# Nanobody substitutions at an interface with bacterial formate dehydrogenase

Target, bacterial formate dehydrogenase: MSGAEPALTYEDEHLIAMAHQIAANMPVDQDVRERMAIHLRTFWTPVMRDRLGSLAIAHPEMVIDDVRDALQRANEGVRR

Starting nanobody, numbered sequentially along the chain: QVQLQESGGGLVQAGGSLRLSCAASGRSVSLMIVGWYRQAPGKERELVATILRSGSTNYADSVRGRFTIARDNAKNTVYLQMNSLNPEDTAVYYCNAIVFDSSTRTYLKYWGQGTQVTVSS

Predicted starting complex, target first:
Amino acid sequence: MSGAEPALTYEDEHLIAMAHQIAANMPVDQDVRERMAIHLRTFWTPVMRDRLGSLAIAHPEMVIDDVRDALQRANEGVRR
Amino acid sequence: QVQLQESGGGLVQAGGSLRLSCAASGRSVSLMIVGWYRQAPGKERELVATILRSGSTNYADSVRGRFTIARDNAKNTVYLQMNSLNPEDTAVYYCNAIVFDSSTRTYLKYWGQGTQVTVSS
């Protein structure tokens, strides 16, 4: 028997969905991970990035690789 | 209530294939984010594959190209097709699902009990 665990709020799922939609709208002929990282650094607050990072750790099944990698780049700073 | 039941594990020789099933009840699997995890003796549990509500999939690097996750809505089941198995794939495999619960207005996570996969050399 498996019981349910609380996972995330509706607002948390919305944050993930927003990140996924932004990544999906990037031009397919571009480096999506780099473009997404620039977007996150430029337009997302540190609080939003920290929250997305916490969600990606706690619920890795919910966050696609491109967004996870882009967030890591944004938090480490963009060199080029 | 959502329940998940894994099946399809067993003993297989290296190079072989197995298909694991995660049968869901209580809600349509089309409403779920479903992941397959595995845990080998002495190691941390790791995410192997995921399928989102959109049908988008992600794979761990160690299984990419060998494992395929797929959803069958008619059978309310998520499959993990595992090809070209090697002894390092030996583990207990678990499925989970994340599902919106309207009564609590939150997402809940459910786990199956696991199924053993053993790959002999």
């Amino acid at each position: 028997m498996s019981g349910a665990e609380p996972a995330l709020t509706y607002e948390d799922e919305h944050l993930i969905a927003m990140a996924h939609q932004i990544a999906a709208n990037m031009p397919v002929d571009q480096d999506v991970r780099e473009r997404m990282a620039i977007h996150l650094r430029t337009f997302w607050t540190p609080v939003m990035r920290d929250r997305l990072g916490s969600l990606a750790i706690a619920h890795p099944e919910m966050v696609i690789d491109d967004v996870r990698d882009a967030l890591q780049r944004a938090n480490e700073g963009v060199r080029r | 209530q959502v329940q998940l039941q894994e099946s399809g594990g067993g003993l297989v020789q290296a190079g072989g294939s197995l298909r694991l099933s995660c049968a869901a009840s209580g809600r349509s699997v089309s409403l779920m984010i479903v992941g397959w995890y595995r845990q080998a003796p002495g190691k941390e549990r790791e995410l192997v594959a995921t399928i989102l509500r959109s049908g988008s999939t992600n794979y761990a690097d160690s299984v990419r190209g060998r494992f395929t996750i797929a959803r069958d809505n008619a059978k309310n089941t998520v499959y993990l097709q595992m090809n070209s198995l090697n002894p390092e794939d030996t583990a207990v495999y678990y499925c989970n699902a994340i599902v919106f619960d309207s009564s609590t207005r939150t997402y809940l996570k459910y786990w199956g009990q696991g199924t053993q996969v053993t790959v002999s050399s």

All structures and binding effects described here are computed predictions, not measurements.

## Around target Glu61 and the N-terminal strand

Trial 1 tests Lys109Leu in the binder's CDR3, and its predicted classification is strongly affinity-reducing. Lys109 forms a salt bridge with target Glu61 and hydrogen-bonds to target His59 and the Ala58 backbone, while its main chain pairs with target Glu5. Leucine offers neither charge nor a side-chain donor, which may explain why no reliable complex emerges.

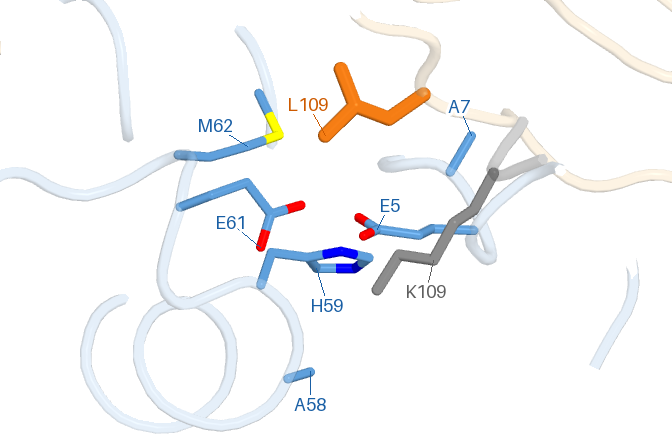
Lys109Leu near target Glu5, Ala58, His59 and Glu61, with the old side chain gray, the new one orange and target residues blue. The close-ups each come from a single predicted structure, whose polar contacts are dashed; some don't hold up in repeat predictions, and the text doesn't count them.

In trial 2, the model suggests that Thr50Ala in CDR2 leaves affinity higher than before. Either residue rests against target Glu61, but with alanine, binder Asn58 gains a hydrogen bond to the backbone of target Val63. Removing threonine's branch may let CDR2 settle more comfortably. This variant becomes the parent sequence, on which further substitutions are made.

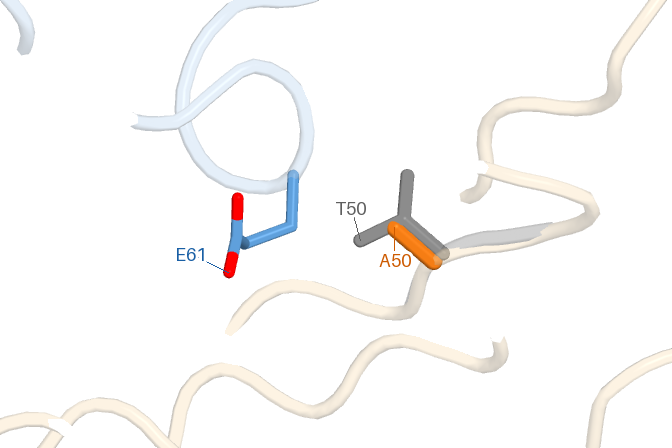
Thr50Ala beside target Glu61.

Asn96Phe, in CDR3 (trial 3), is expected to leave the nanobody binding less tightly. The hydrogen bond from Asn96 to target Glu61 gives way to simple packing, probably a poor exchange beside a carboxylate. Binder Asn58 gains a hydrogen bond to the target Pro60 backbone, but binder Ile33, Asn58 and Lys109 lose packing against target Glu61, Ile64 and Glu5, respectively.

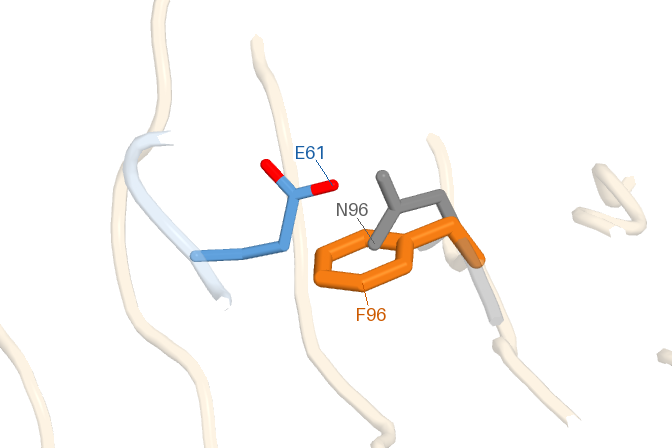
Asn96Phe beside target Glu61.

The predicted outcome of Tyr107Lys in CDR3 (trial 4) is a large loss of binding. Tyr107 pairs its backbone with target Ala7 and Leu8, lies against target Leu8, Tyr10 and Glu13, and hydrogen-bonds to that glutamate. The variant cannot be placed with confidence. Although lysine could complement the acid, the broad aromatic ring appears to matter more.

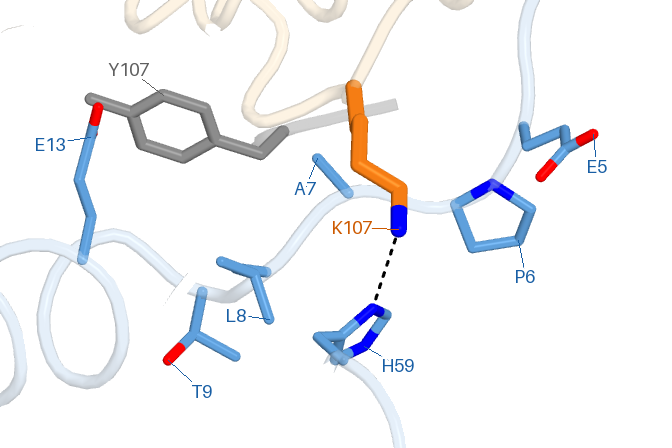
Tyr107Lys with target Ala7, Leu8, Thr9 and Glu13.

## The surface facing target Met62

Once Gly35Thr in CDR1, Leu52Phe in CDR2 and Ile98Val in CDR3 are in the sequence (trial 5), computed affinity is much lower. In the parent sequence, Ile98 sits against target His59, Glu61 and Met62, whereas Gly35 and Leu52 only graze the target. Shortening the isoleucine may weaken packing, and the larger residues may crowd the interface, but no dependable structure is available to distinguish these possibilities.

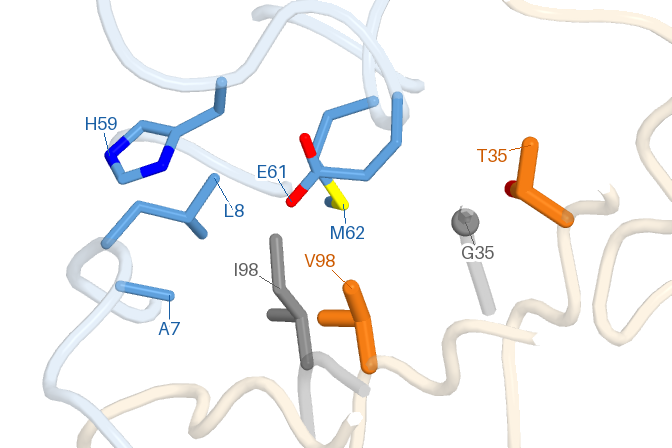
Ile98Val and Gly35Thr near target His59, Glu61 and Met62.

Trial 6 pairs Ala50Tyr with Leu52Ile in CDR2, and the prediction classifies it as strongly affinity-reducing. Ala50 abuts target Glu61, while Leu52 brushes target His20, Glu61, Met62 and Ile64. The variant has no well-defined binding mode. A rigid ring may fit poorly at position 50, though this trial isolates neither substitution.

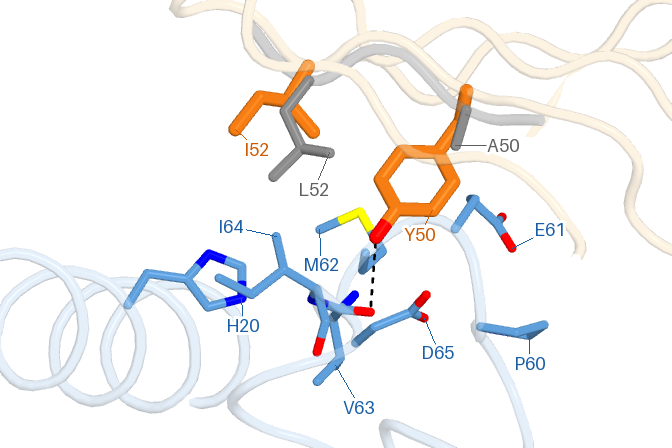
Ala50Tyr and Leu52Ile with target His20, Glu61, Met62 and Ile64.

## CDR3 along the target strand and CDR2 beside target Ile64

For trial 7, the model suggests that Asn58Glu in CDR2, with Leu108Phe and Lys109Tyr in CDR3, leaves affinity far lower than before. In the parent sequence, Asn58 hydrogen-bonds to the target backbone at Val63 and Asp65, and Leu108 contacts target Ala4. No convincing complex is obtained. Plausible causes are that tyrosine cannot replace the lysine's salt bridge to target Glu61, and that glutamate brings a like charge toward target Asp65.

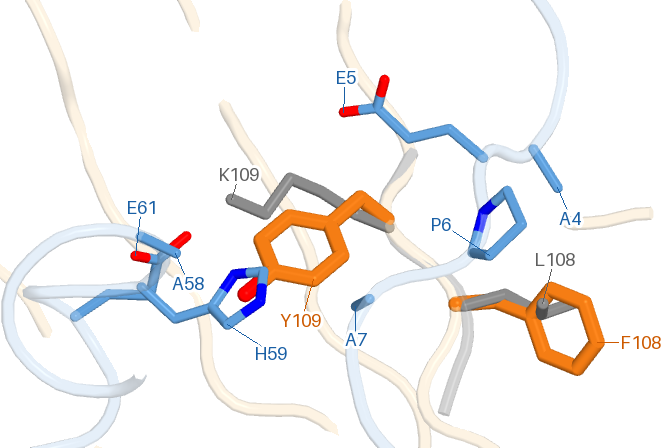
Lys109Tyr and Leu108Phe, overlaid on the parent sequence's pose, with target Ala4, Glu5, His59 and Glu61.

Thr106Arg and Tyr110Val in CDR3 (trial 8) are expected to leave the nanobody binding much less tightly. Thr106 only skims target Leu8, and arginine adds equally faint contact with target Pro6 and Thr9. Valine still meets target Ala4, as tyrosine does. These modest differences do not explain so large a loss.

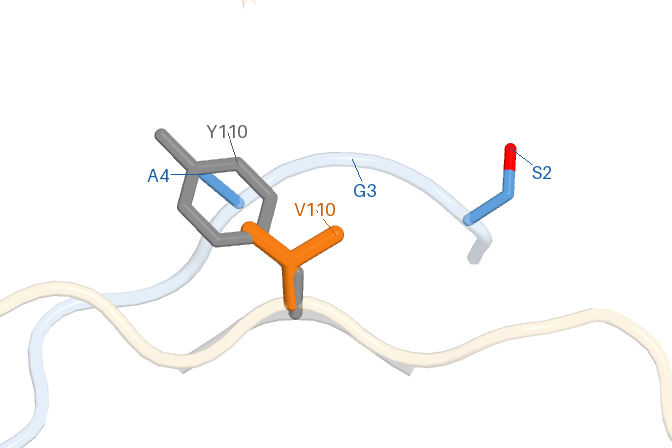
Tyr110Val beside target Ser2, Gly3 and Ala4.

The computed outcome of Leu52Ile in CDR2 with Asn96Tyr in CDR3 (trial 9) is a severe loss of binding. Leu52 makes only marginal contacts, whereas Asn96 hydrogen-bonds to target Glu61. The variant's placement is uncertain, but the result echoes Asn96Phe and suggests that an aromatic ring suits position 96 poorly.

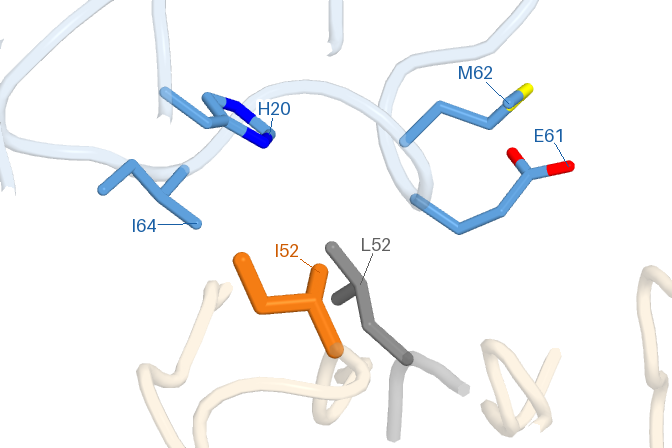
Leu52Ile among target His20, Glu61, Met62 and Ile64.

Once Arg105Lys and Lys109Ser are in CDR3 (trial 10), predicted affinity is much lower. Arg105 scarcely reaches target Tyr10, and its replacement conserves charge. Serine, however, is neutral and probably too short to reproduce the bonds from Lys109 to target Ala58, His59 and Glu61. As with the other replacements of this lysine, no trustworthy complex results.

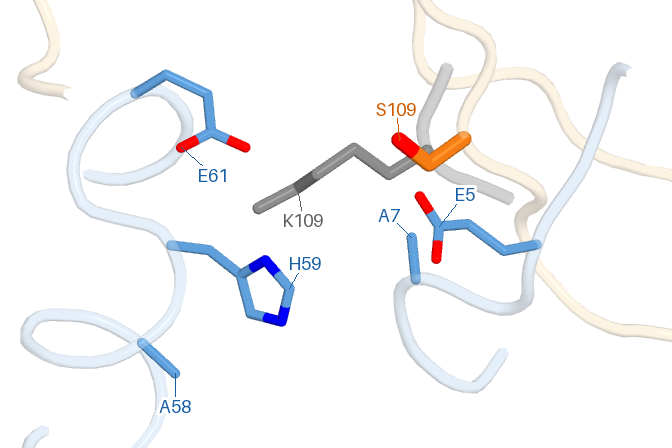
Lys109Ser with target Glu5, Ala58, His59 and Glu61.

Trial 11 combines Asn58Phe and Tyr59Asn in CDR2, with a computed classification of strongly affinity-reducing. Asn58 hydrogen-bonds to the target backbone and nestles against target Ile64 and Asp65, while Tyr59 only brushes that aspartate. The variant's orientation is unresolved. Losing the amide at position 58 is a plausible cause, although the tyrosine may also support the nanobody's own structure.

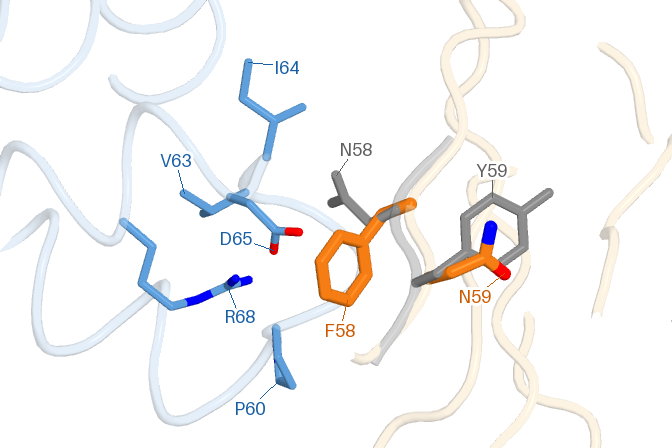
Asn58Phe and Tyr59Asn, overlaid on the parent sequence's pose, with target Val63, Ile64 and Asp65.

In trial 12, the model suggests that Arg105Leu, Leu108Ile and Tyr110Asp in CDR3 leave affinity far lower than before. Position 105 keeps its glancing contact with target Tyr10, but positions 108 and 110 both release target Ala4. Binder Tyr107 also loses its backbone pairing with target Ala7. The target strand seems to loosen as the nonpolar packing beside it disappears.

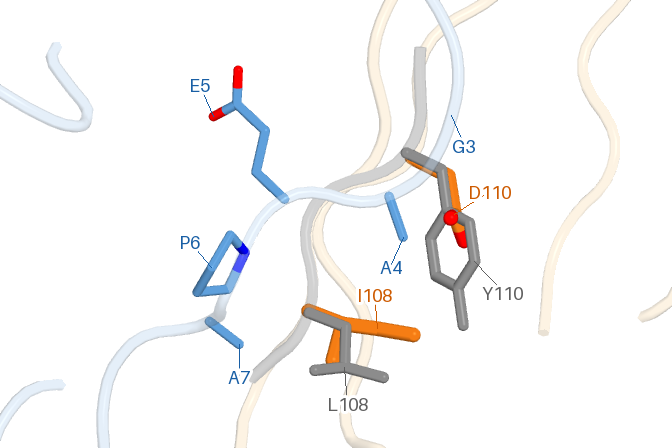
Leu108Ile and Tyr110Asp along target Gly3 to Ala7.

Ser28Thr in CDR1 and Ala50Thr in CDR2 (trial 13) are predicted to leave the nanobody binding less tightly. Neither residue at position 28 engages the target consistently. The restored Thr50 still touches target Glu61, but binder Asn58 loses its hydrogen bond to the target Val63 backbone. This mirrors trial 2 and points to position 50. The parent sequence still carries only Thr50Ala.

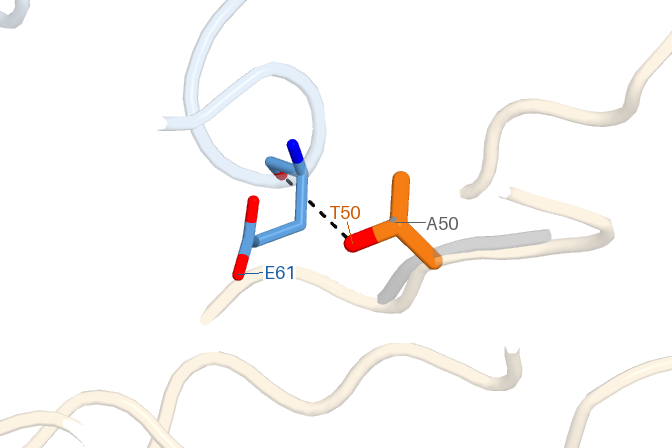
Ala50Thr beside target Glu61.

The modelled outcome of Thr106Ile with Leu108Phe in CDR3 (trial 14) is a gain in binding. Where threonine merely grazes target Leu8, isoleucine lies against target Pro6 and Thr9. Position 108 shifts its packing from target Ala4 to Glu5 and Pro6, and binder Arg105 gains backbone pairing and packing with target Tyr10. The larger nonpolar side chains probably cover the strand better, and both enter the parent sequence.

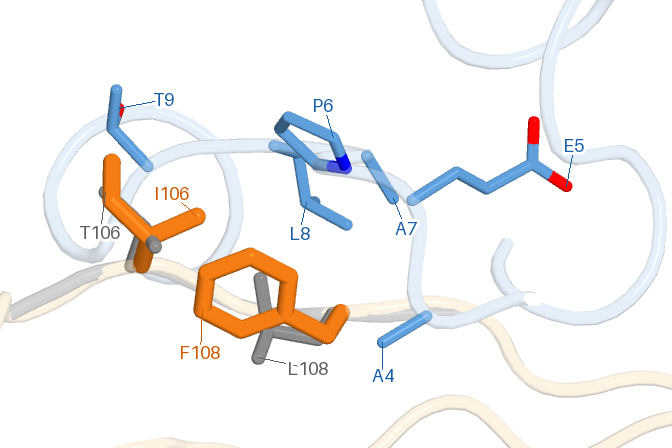
Leu108Phe and Thr106Ile along target Ala4 to Thr9.

Once Asn58Asp in CDR2 and Asn96Thr and Tyr107Asp in CDR3 are present (trial 15), expected affinity is much lower. The substitutions remove the amides that bond to the target backbone and to target Glu61, along with the ring covering target Leu8, Thr9, Tyr10 and Glu13. No credible bound arrangement remains. Adding negative charge against an acidic surface may compound these losses.

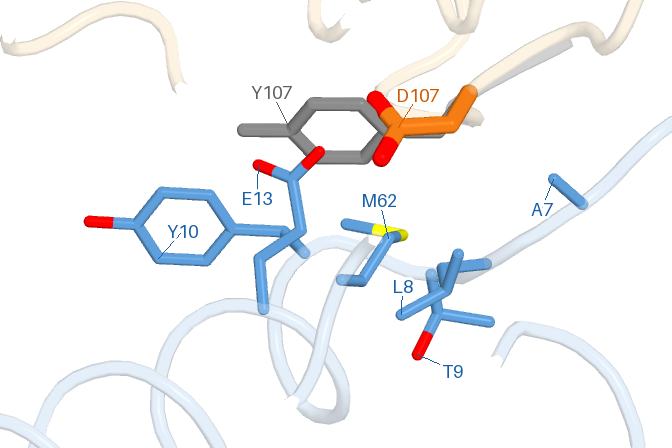
Tyr107Asp with target Leu8, Thr9, Tyr10 and Glu13.

## Around target Tyr10, Glu13 and Asp65

Trial 16 joins Leu52Ile and Ser56Arg in CDR2 with Phe100Gly in CDR3, and its predicted classification is affinity-enhancing. Ile52 settles against target Met62, which leucine only brushes, and Arg56 reaches target Ile64, where serine has no lasting contact. Gly100 gives up most of the phenylalanine's contact with target Tyr10, but the backbones of binder Asp101 and Ser102 now hydrogen-bond to that residue, perhaps because the loop bends more freely. Binder Tyr107 loses its packing against target Thr9. All three substitutions are kept, with their separate contributions unknown.

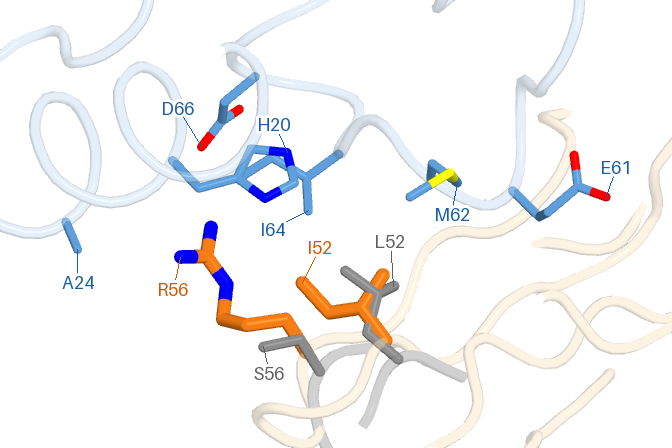
Leu52Ile and Ser56Arg with target His20, Met62, Ile64 and Asp66.

For trial 17, the model suggests that Ile33Tyr in CDR1 and Ala50Lys in CDR2 leave affinity higher than before. Ile33 contacts target Glu61 and Met62; tyrosine keeps the latter and adds packing and a hydrogen bond with target Glu13. Lys50 retains alanine's contact with target Glu61, hydrogen-bonds to the target backbone at Pro60 and Val63, and forms a salt bridge with target Asp65. Its flexible, unbranched chain may reach polar partners without crowding them.

Elsewhere, binder Ile52 and Asn96 gain packing against target His20 and Glu61, respectively, and binder Tyr107 again hydrogen-bonds to target Glu13. Binder Arg64 loses its salt bridge to target Asp65, and binder Asp101 its bond to target Tyr10. Both substitutions are retained.

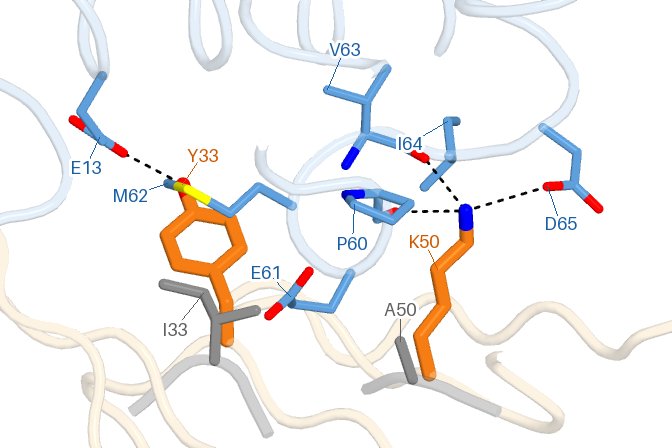
Ala50Lys and Ile33Tyr with target Glu13, Pro60, Met62, Val63 and Asp65.

## The whole interface

The best design carries Ile33Tyr, Thr50Lys, Leu52Ile, Ser56Arg, Phe100Gly, Thr106Ile and Leu108Phe, and is predicted to bind far better than the starting nanobody.

Final sequence: QVQLQESGGGLVQAGGSLRLSCAASGRSVSLMYVGWYRQAPGKERELVAKIIRSGRTNYADSVRGRFTIARDNAKNTVYLQMNSLNPEDTAVYYCNAIVGDSSTRIYFKYWGQGTQVTVSS

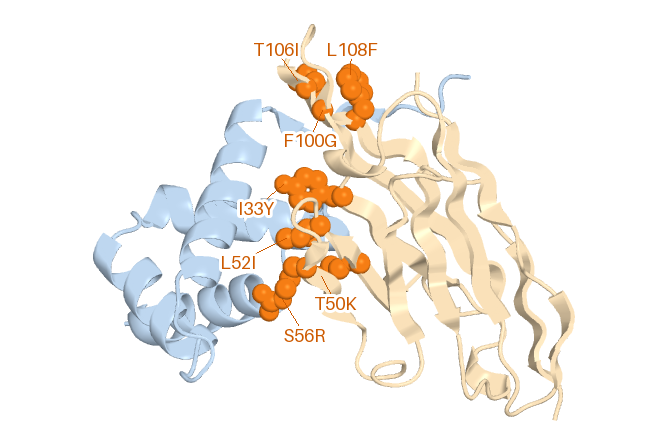
The final complex, with the target pale blue, the binder pale orange and side chains that differ from the start as orange spheres.

The predictions favor a binder that surrounds target Glu61 with hydrogen-bond donors, namely Tyr37, Asn96 and the positively charged Lys109, supported by nonpolar Leu47 and Ile98. Nearby, the binder's Asn58 amide holds the target backbone. In the final model, binder Lys50, Arg53, Arg56 and Arg105 supply positive charge for target Asp65, Glu13, Asp66 and Glu11, respectively.

Along the target strand, they favor CDR3 backbone pairing flanked by aromatic or nonpolar side chains: Ile106, Tyr107, Phe108 and Tyr110. A hydrogen-bonding ring at binder position 33, an aliphatic residue at 52 and glycine at 100 also fit, although every substitution in the final design is supported only in combination.

The predictions disfavor replacing binder Lys109 or Tyr107, an aromatic residue at position 96 and threonine at 50. Less directly, the combined trials argue against tyrosine at 50, replacing Asn58 or Tyr110, and bringing acidic side chains to this already acidic surface.